Q: The target is a chalcone isomerase domain-containing protein from Aquabacterium sp., possibly just one domain of it: MSVSSNVPWRLLIGLMWAAGLSTAHAAVGARVDGIPVEDAYQVEGNKVVLNGVGLRKRAFFRTDVTAIYLSEKRSTLEGIEALPGAKRIQLTLLRDIPGSIIARYFVSDFEQAATKEEFKSLINEVGAIGSIYGTIHHVSKGDVVNIDWVPGKGITSTLNGRALTLPGQPPYLNNELMYRIFMRMYVGAKTPEELRANLLGKSSSMRDAEPEKQ

The starting binder is a nanobody: QVQLVESGGGLVQAGGSLRLSCAASGRIFSITAMGWFRQAPGKEREFVAAIEFFLGGDYYADSVKGRFTISRDNAKNTVYLQMNSLKPEDTAVYYCAANGPYSEGTYRPEQYDYWGQGTQVTVSS

The predicted pose of the binder on its target:
């Protein structure tokens, strides 16, 4: 067992990630809170580029480094929602979190980001996704979650490269409204202003910092 | 959408004890932390203690560490502040506060979304 929730060797080495995390050690771009941030990805053959990256804090904790990747850069939520093409919301965890707590965070964030009518209309989808998170025993510091929009297919999510799927269902949820609300959870009007500004690319100094060599 | 109701304030002699309660109601599923602030006359509202609900943890101002204990009754959505070894400088209006899932930092009053009406604590010498 390489990683526990309280890994004392968080300075270890890019020695090992779970197989899905190996690419994080190869990143050379900007760093946020010690986490390397890639400039671009291929999302099922669709190129996306870094729009912005920020540090997410909850109460007394730093929970993750969040990055948003788009087919081209946008500085407003409305611009993102109008943008065709693939999208990625990437979370790199900064601490161990039990799966049940991830599920509570997700439902709370989603409910706050959605209108009351939207939440009501999507209650089954929210419940299913919360159930997926609840079946994860826990995530560890350094784990990477991608929440992708794939044109023509819909929403797919991974943890360290492994698909997070509903039991007995395909790996995609083709629901555009659901992904619009996912985006509001990070860059909507109710999110903290500093995180929102960073994710919309309005704090370029953090992205332009030279990487620190090990 | 969240209501907070404090109780348990009063007059107490220095060295005594008092327990404050804060009951939360309404849309409480999304509350991630609850805590206590206090405000003495002519002073700014200051952090006293807080408890974090999702990942857990108790937090205290240096001036109350070892004397005050914050706790939670999960079944009743109620947070308590047990105040022991009270001093005259603990005299203040004590406010219960709560925040939602997006709140960052919990030591500053502006970081809290919901507030109670306050309860007076007076410690006589």
């Amino acid at each position: 067992m390489s990683v526990s929730s309280n890994v004392p060797w968080r300075l270890l080495i890019g020695l090992m990630w779970a197989a899905g995390l190996s690419t994080a050690h190869a990143a050379v771009g900007a760093r946020v809170d010690g986490i390397p941030v890639e400039d671009a990805y291929q999302v099922e053959g669709n190129k996306v580029v870094l729009n912005g990256v920020g540090l997410r804090k909850r109460a007394f904790f730093r929970t993750d480094v969040t990055a948003i990747y788009l087919s081209e850069k946008r500085s407003t939520l409305e611009g993102i929602e109008a943008l065709p093409g693939a999208k990625r919301i990437q979370l790199t965890l900064l601490r161990d979190i039990p799966g049940s707590i991830i599920a509570r965070y997700f439902v709370s964030d989603f409910e706050q980001a959605a209108t009351k009518e939207e939440f009501k209309s999507l209650i089954n989808e929210v419940g299913a996704i919360g159930s997926i998170y609840g079946t994860i025993h826990h995530v560890s510091k350094g784990d990477v979650v991608n929440i992708d929009w794939v044109p023509g297919k819909g929403i797919t999510s991974t943890l360290n490269g492994r698909a997070l799927t509903l039991p007995g269902q395909p790996p995609y949820l083709n629901n555009e409204l659901m992904y619009r609300i996912f985006m509001r959870m990070y860059v909507g009007a109710k999110t903290p202003e500093e995180l929102r500004a960073n994710l919309l690319g309005k704090s370029s100094s953090m992205r332009d910092a030279e990487p620190e060599k090990q | 959408q969240v209501q907070l109701v404090e109780s348990g304030g009063g007059l107490v002699q220095a060295g005594g004890s008092l327990r404050l309660s804060c009951a939360a109601s309404g849309r409480i599923f999304s509350i991630t932390a609850m805590g206590w602030f206090r405000q003495a006359p002519g002073k700014e509202r200051e952090f006293v203690a807080a408890i974090e609900f999702f990942l857990g943890g108790d937090y205290y101002a240096d001036s109350v560490k070892g004397r005050f204990t914050i706790s939670r009754d999960n079944a009743k959505n109620t947070v308590y502040l047990q105040m022991n070894s009270l001093k005259p400088e603990d005299t203040a209006v004590y406010y219960c506060a709560a925040n939602g899932p997006y709140s960052e930092g919990t030591y500053r009053p502006e970081q809290y979304d919901y507030w109670g009406q306050g309860t007076q604590v007076t410690v006589s010498s």

Where do they meet?

A: The site includes a helical stretch of the target bearing I101, R104, Y105 and E111, a strand and loop running from K57 to F61, and a loop from K190 to P192. Numbering is sequential along each chain, with no antibody scheme. All the structures and binding outcomes here are computed predictions, not measurements.

Q: How does the binder mutant E104->D stack up against the starting design?

A: It falls behind in predicted binding, so the start remains the incumbent, the best design so far. E104, in CDR3, rests against target K57 and P192, close to the like-charged E194. Aspartate keeps the charge but is one carbon shorter, so reach may matter, though the mutant cannot be placed reliably enough to tell.

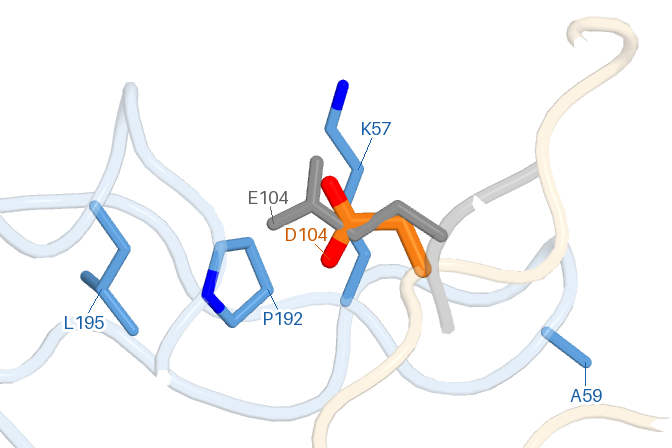
Binder edit E104->D beside target K57, A59, P192 and L195, with the old side chain gray, the new one orange and target residues blue. In every panel, a dashed line is a polar contact in that particular model; the text counts only contacts that most of the models share.

Q: Should I worry about what R27->I/F54->Q does to binding?

A: Yes, binding is predicted to worsen greatly. R27 in CDR1 forms a salt bridge with target E111, and F54 in CDR2 lies against target I101, R104 and Y105. Isoleucine has no charge to pair, and glutamine replaces a ring with a polar amide. No dependable complex emerges, and either edit could be responsible.

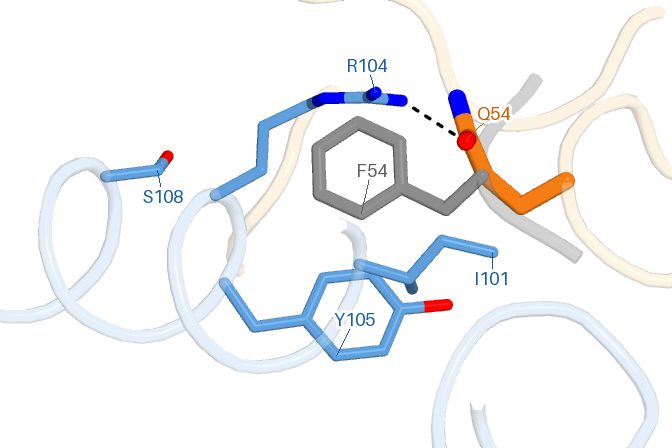
Binder edit F54->Q with target I101, R104, Y105 and S108.

Q: Is T106->G a stronger binder than the incumbent?

A: No, it is predicted to be about equivalent, and it is not kept. T106 in CDR3 sits against target A59 and F60, which glycine only grazes. Binder F47 gains contact with F60, while binder R27 loses its salt bridge and binder P101 loses its backbone hydrogen bond to target R58 and its contact with S108. The threonine side chain appears dispensable.

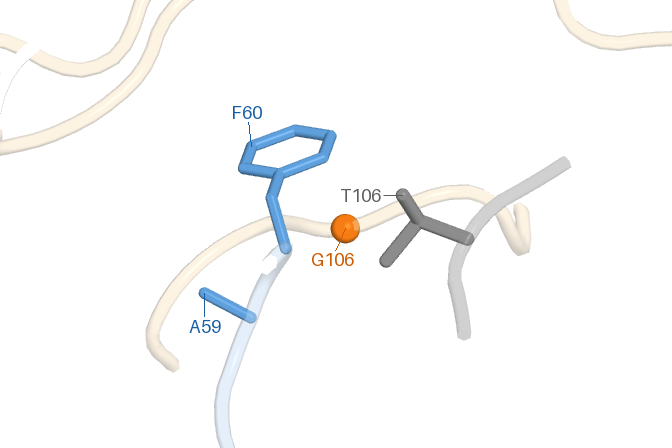
Binder edit T106->G with target A59 and F60.

Q: Evaluate the effect of F54->V/E104->D on affinity.

A: Predicted affinity drops sharply. Valine is hydrophobic but probably too small to cover target I101, R104 and Y105 as the ring does, although the mutant's placement is uncertain. E104->D alone does less harm, which suggests that losing F54 adds to the damage.

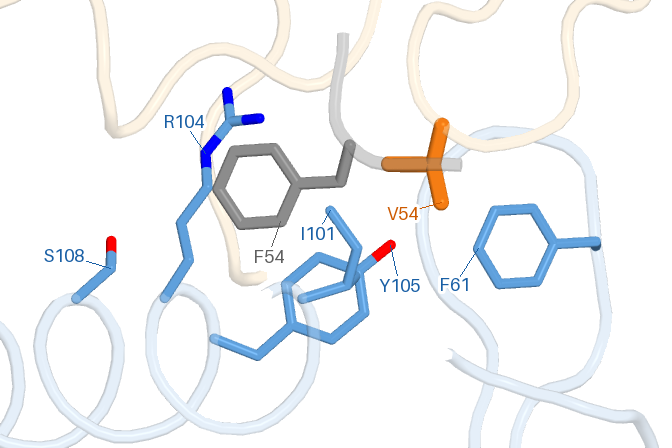
Binder edit F54->V with target F61, I101, R104, Y105 and S108.

Q: How does S103->G compare with the incumbent?

A: It comes out behind in the prediction. S103 in CDR3 makes a backbone-to-backbone hydrogen bond with target A59. Glycine could make that bond too, so the old contact does not explain the loss, and there is no trustworthy new pose. Added loop flexibility is one possibility.

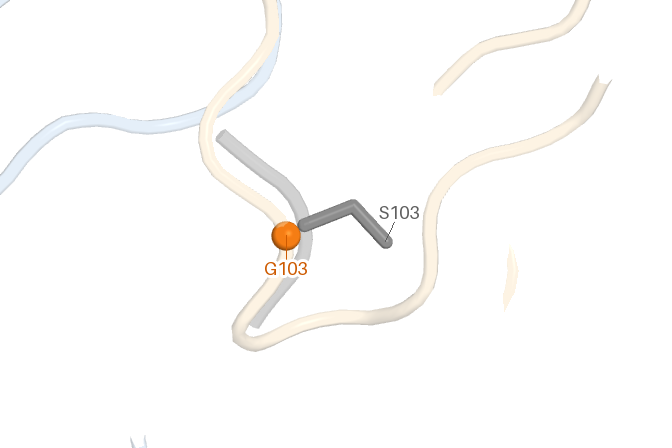
Binder edit S103->G, with no target residue near enough to draw.

Q: Is L55->G any cause for concern?

A: Yes, binding is expected to be much weaker. Binder L55, in CDR2, nestles among target F61, R95, I97 and I101, a largely hydrophobic patch. Glycine has no side chain to bury there, which plausibly explains why the mutant finds no convincing fit.

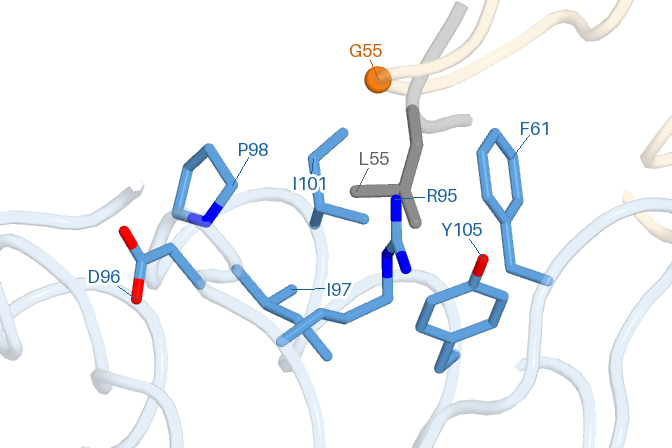
Binder edit L55->G, laid onto the earlier design's pose, with target residues including F61, R95, I97 and I101.

Q: Does E52->N bind more strongly than the incumbent?

A: No, it is modelled as roughly level, and the incumbent stays. E52 in CDR2 touches target F60 and F61, whereas asparagine touches A59 and F61 and hydrogen bonds to the A59 backbone. Binder F29 and I31 gain backbone hydrogen bonds to target R104 and Y105 respectively, and binder T32 meets target R58. In exchange, binder F54 loses target R104, binder Y102 loses target P192, and binder S103 loses its bond to A59. The gains and losses seem to cancel.

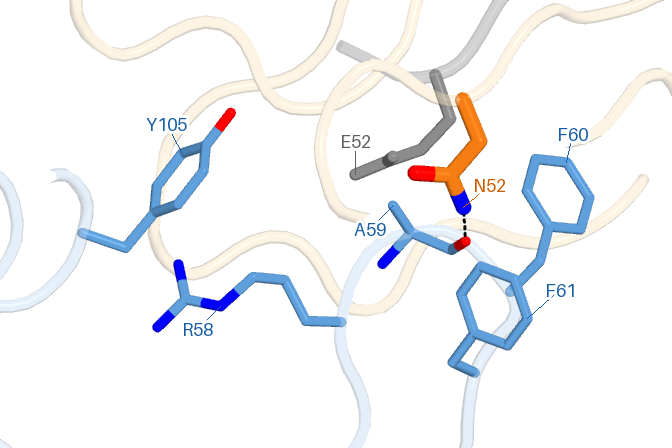
Binder edit E52->N with target R58, A59, F60, F61 and Y105.

Q: What does S30->T/S103->V do to affinity?

A: Computed affinity decreases. S30 in CDR1 only brushes target S108, while S103 bonds to target A59 through its backbone. Both replacements branch close to the backbone and could restrict their loops, but with no reliable pose and two edits together, neither can be singled out.

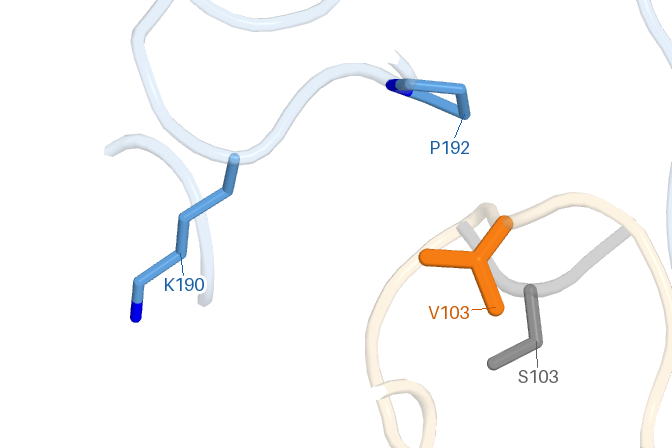
Binder edit S103->V with target K190 and P192.

Q: Where does E52->L stand against the incumbent?

A: Far behind it in predicted binding. Leucine might seem suited to the rings of target F60 and F61 that E52 touches, yet the mutant has no settled position on the target. Since asparagine is tolerated, this spot probably needs polarity more than negative charge.

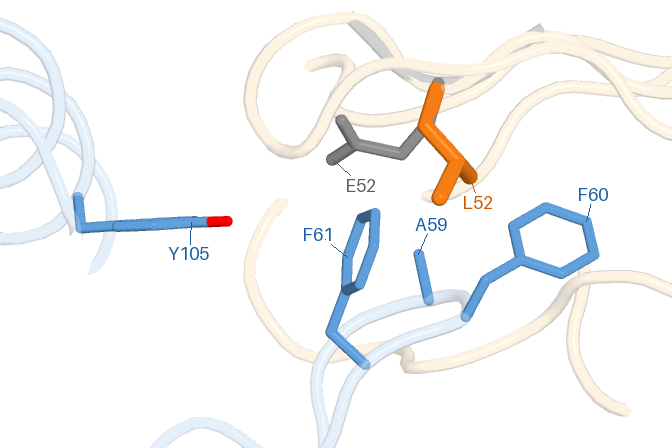
Binder edit E52->L, laid onto the earlier design's pose, with target A59, F60, F61 and Y105.

Q: Should I worry about G105->N?

A: No, it is predicted to enhance binding, and this mutant becomes the incumbent. G105 in CDR3 shares a backbone hydrogen bond with target A59, whereas asparagine hardly reaches that residue. The contacts do not explain the gain. Replacing a flexible glycine may steady the loop, but that is conjecture.

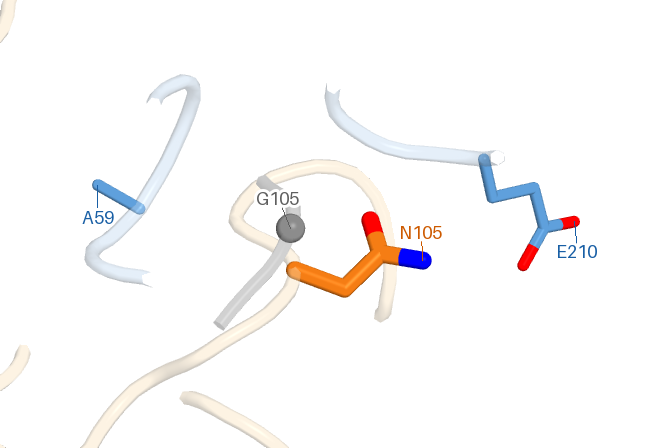
Binder edit G105->N with target A59 and E210.

Q: Does adding T106->S make a stronger binder?

A: Yes, it is predicted to be stronger, and the edit is carried forward with G105->N. Serine keeps threonine's contacts with target A59 and F60 and adds a backbone-to-backbone hydrogen bond with A59. Binder R72 also no longer sits near the like-charged target R104. Shedding a methyl group may let CDR3 align better with the target loop, though glycine's level result in the starting design suggests that smallness alone is not enough.

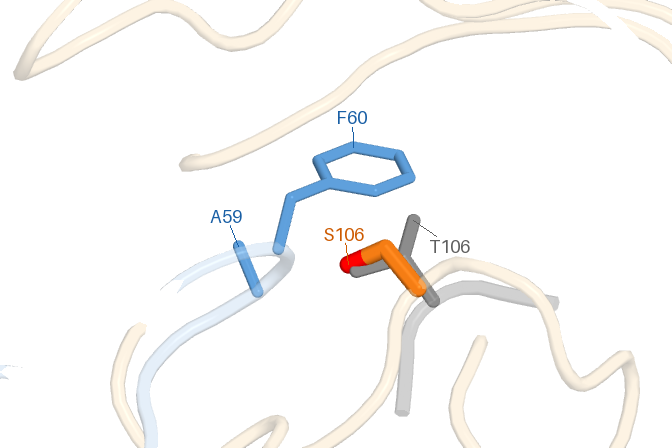
Binder edit T106->S with target A59 and F60.

Q: Evaluate the effect of Y102->S/S106->K on affinity.

A: Predicted affinity falls steeply. Y102 in CDR3 hydrogen bonds to the backbone of target D109 and lies against Q112, K190, T191 and P192, a span serine is unlikely to cover. Lysine at binder position 106 puts a long, charged chain where serine fits against target A59 and F60. The mutant's pose is unresolved, and either edit or both could be the cause.

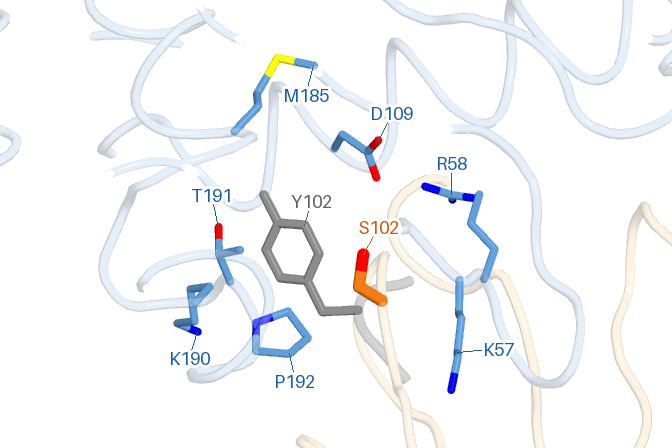
Binder edit Y102->S with target residues including D109, K190, T191 and P192.

Q: How does F53->L/S103->G stack up against the incumbent?

A: It moves ahead in predicted binding, and both edits join the incumbent. F53 in CDR2 has a backbone hydrogen bond to target R104, which leucine only skims. G103 keeps serine's backbone bond with target A59, and binder P101 loses contact with target Q112. None of this accounts for the improvement. S103->G alone hurts the starting design, but its loop now carries other edits, so the credit cannot simply go to F53->L.

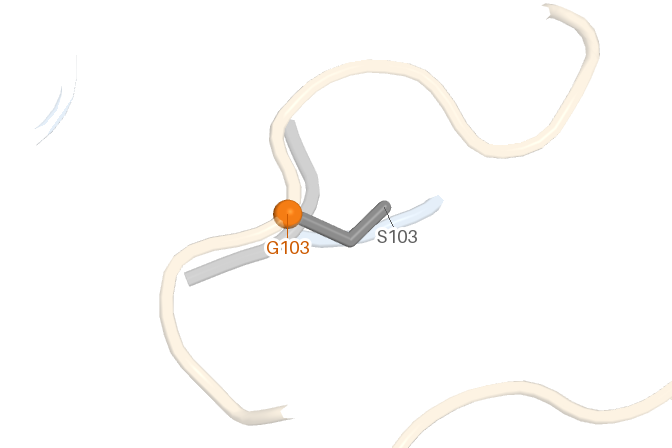
Binder edit S103->G, with no target residue within drawing distance.

Q: Is F54->E/Y102->E anything to worry about?

A: Yes, binding is predicted to be far worse, with no credible complex. Binder F54 gives up the ring that covers target I101, R104 and Y105, and binder Y102 the one that spans target D109, Q112 and K190 to P192. Burying carboxylates is generally costly, and target D109 might repel the new E102, but the two edits' effects cannot be separated.

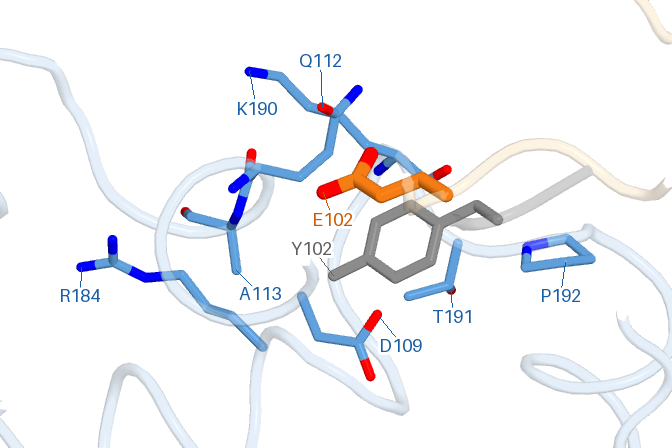
Binder edit Y102->E, laid onto the earlier design's pose, with target residues including D109, Q112, K190 and P192.

Q: Does E104->D, made on the current incumbent, give a stronger binder?

A: No, it is predicted to be much weaker. Aspartate still touches target K57 and P192, as glutamate does. Binder F47 and P101 gain contacts with target F60 and Q112 respectively, but binder S30 loses a hydrogen bond to target S108 and binder Y102 loses target P192. The shorter side chain may keep its partners only by shifting the binder, which would fit its setback in the starting design too.

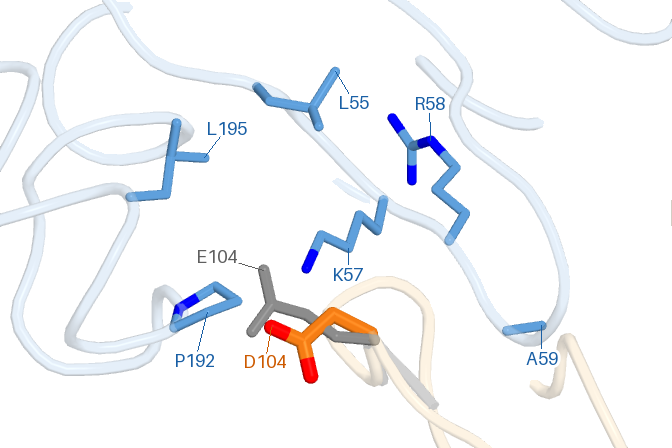
Binder edit E104->D with target residues including K57, R58, P192 and L195.

Q: Which design is best overall?

A: The one carrying F53->L/S103->G/G105->N/T106->S, which has a confidently modelled interface and is predicted to bind far better than the start: QVQLVESGGGLVQAGGSLRLSCAASGRIFSITAMGWFRQAPGKEREFVAAIELFLGGDYYADSVKGRFTISRDNAKNTVYLQMNSLKPEDTAVYYCAANGPYGENSYRPEQYDYWGQGTQVTVSS

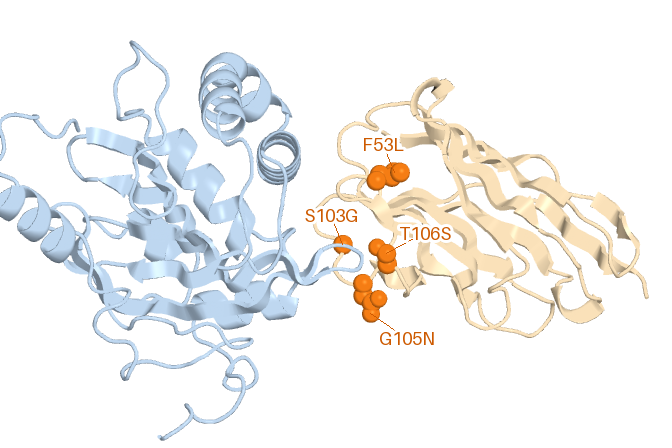
The whole final complex, with the target pale blue, the binder pale orange and side chains that differ from the start as orange spheres.

Q: So what does this target want from a binder?

A: The predictions favor large hydrophobic side chains in CDR2, with F54 against target I101, R104 and Y105, and L55 against target F61, I97 and I101. In CDR3 they favor glutamate at 104, reaching target K57 and P192, and apparently tyrosine at 102, though it is never changed alone. Binder A50, E52, Y59, S106 and Y107 surround target F60, while binder R27, F29 and S30 line the target helix.

Near target A59, they favor asparagine at binder position 105 and small residues bonding through the backbone: serine at 106, and glycine at 103, which is supported only alongside L53, N105 and S106. They argue against stripping the side chain from binder position 55, putting leucine in place of a polar residue at 52, shortening E104, and combinations that remove the ring at 54 or 102.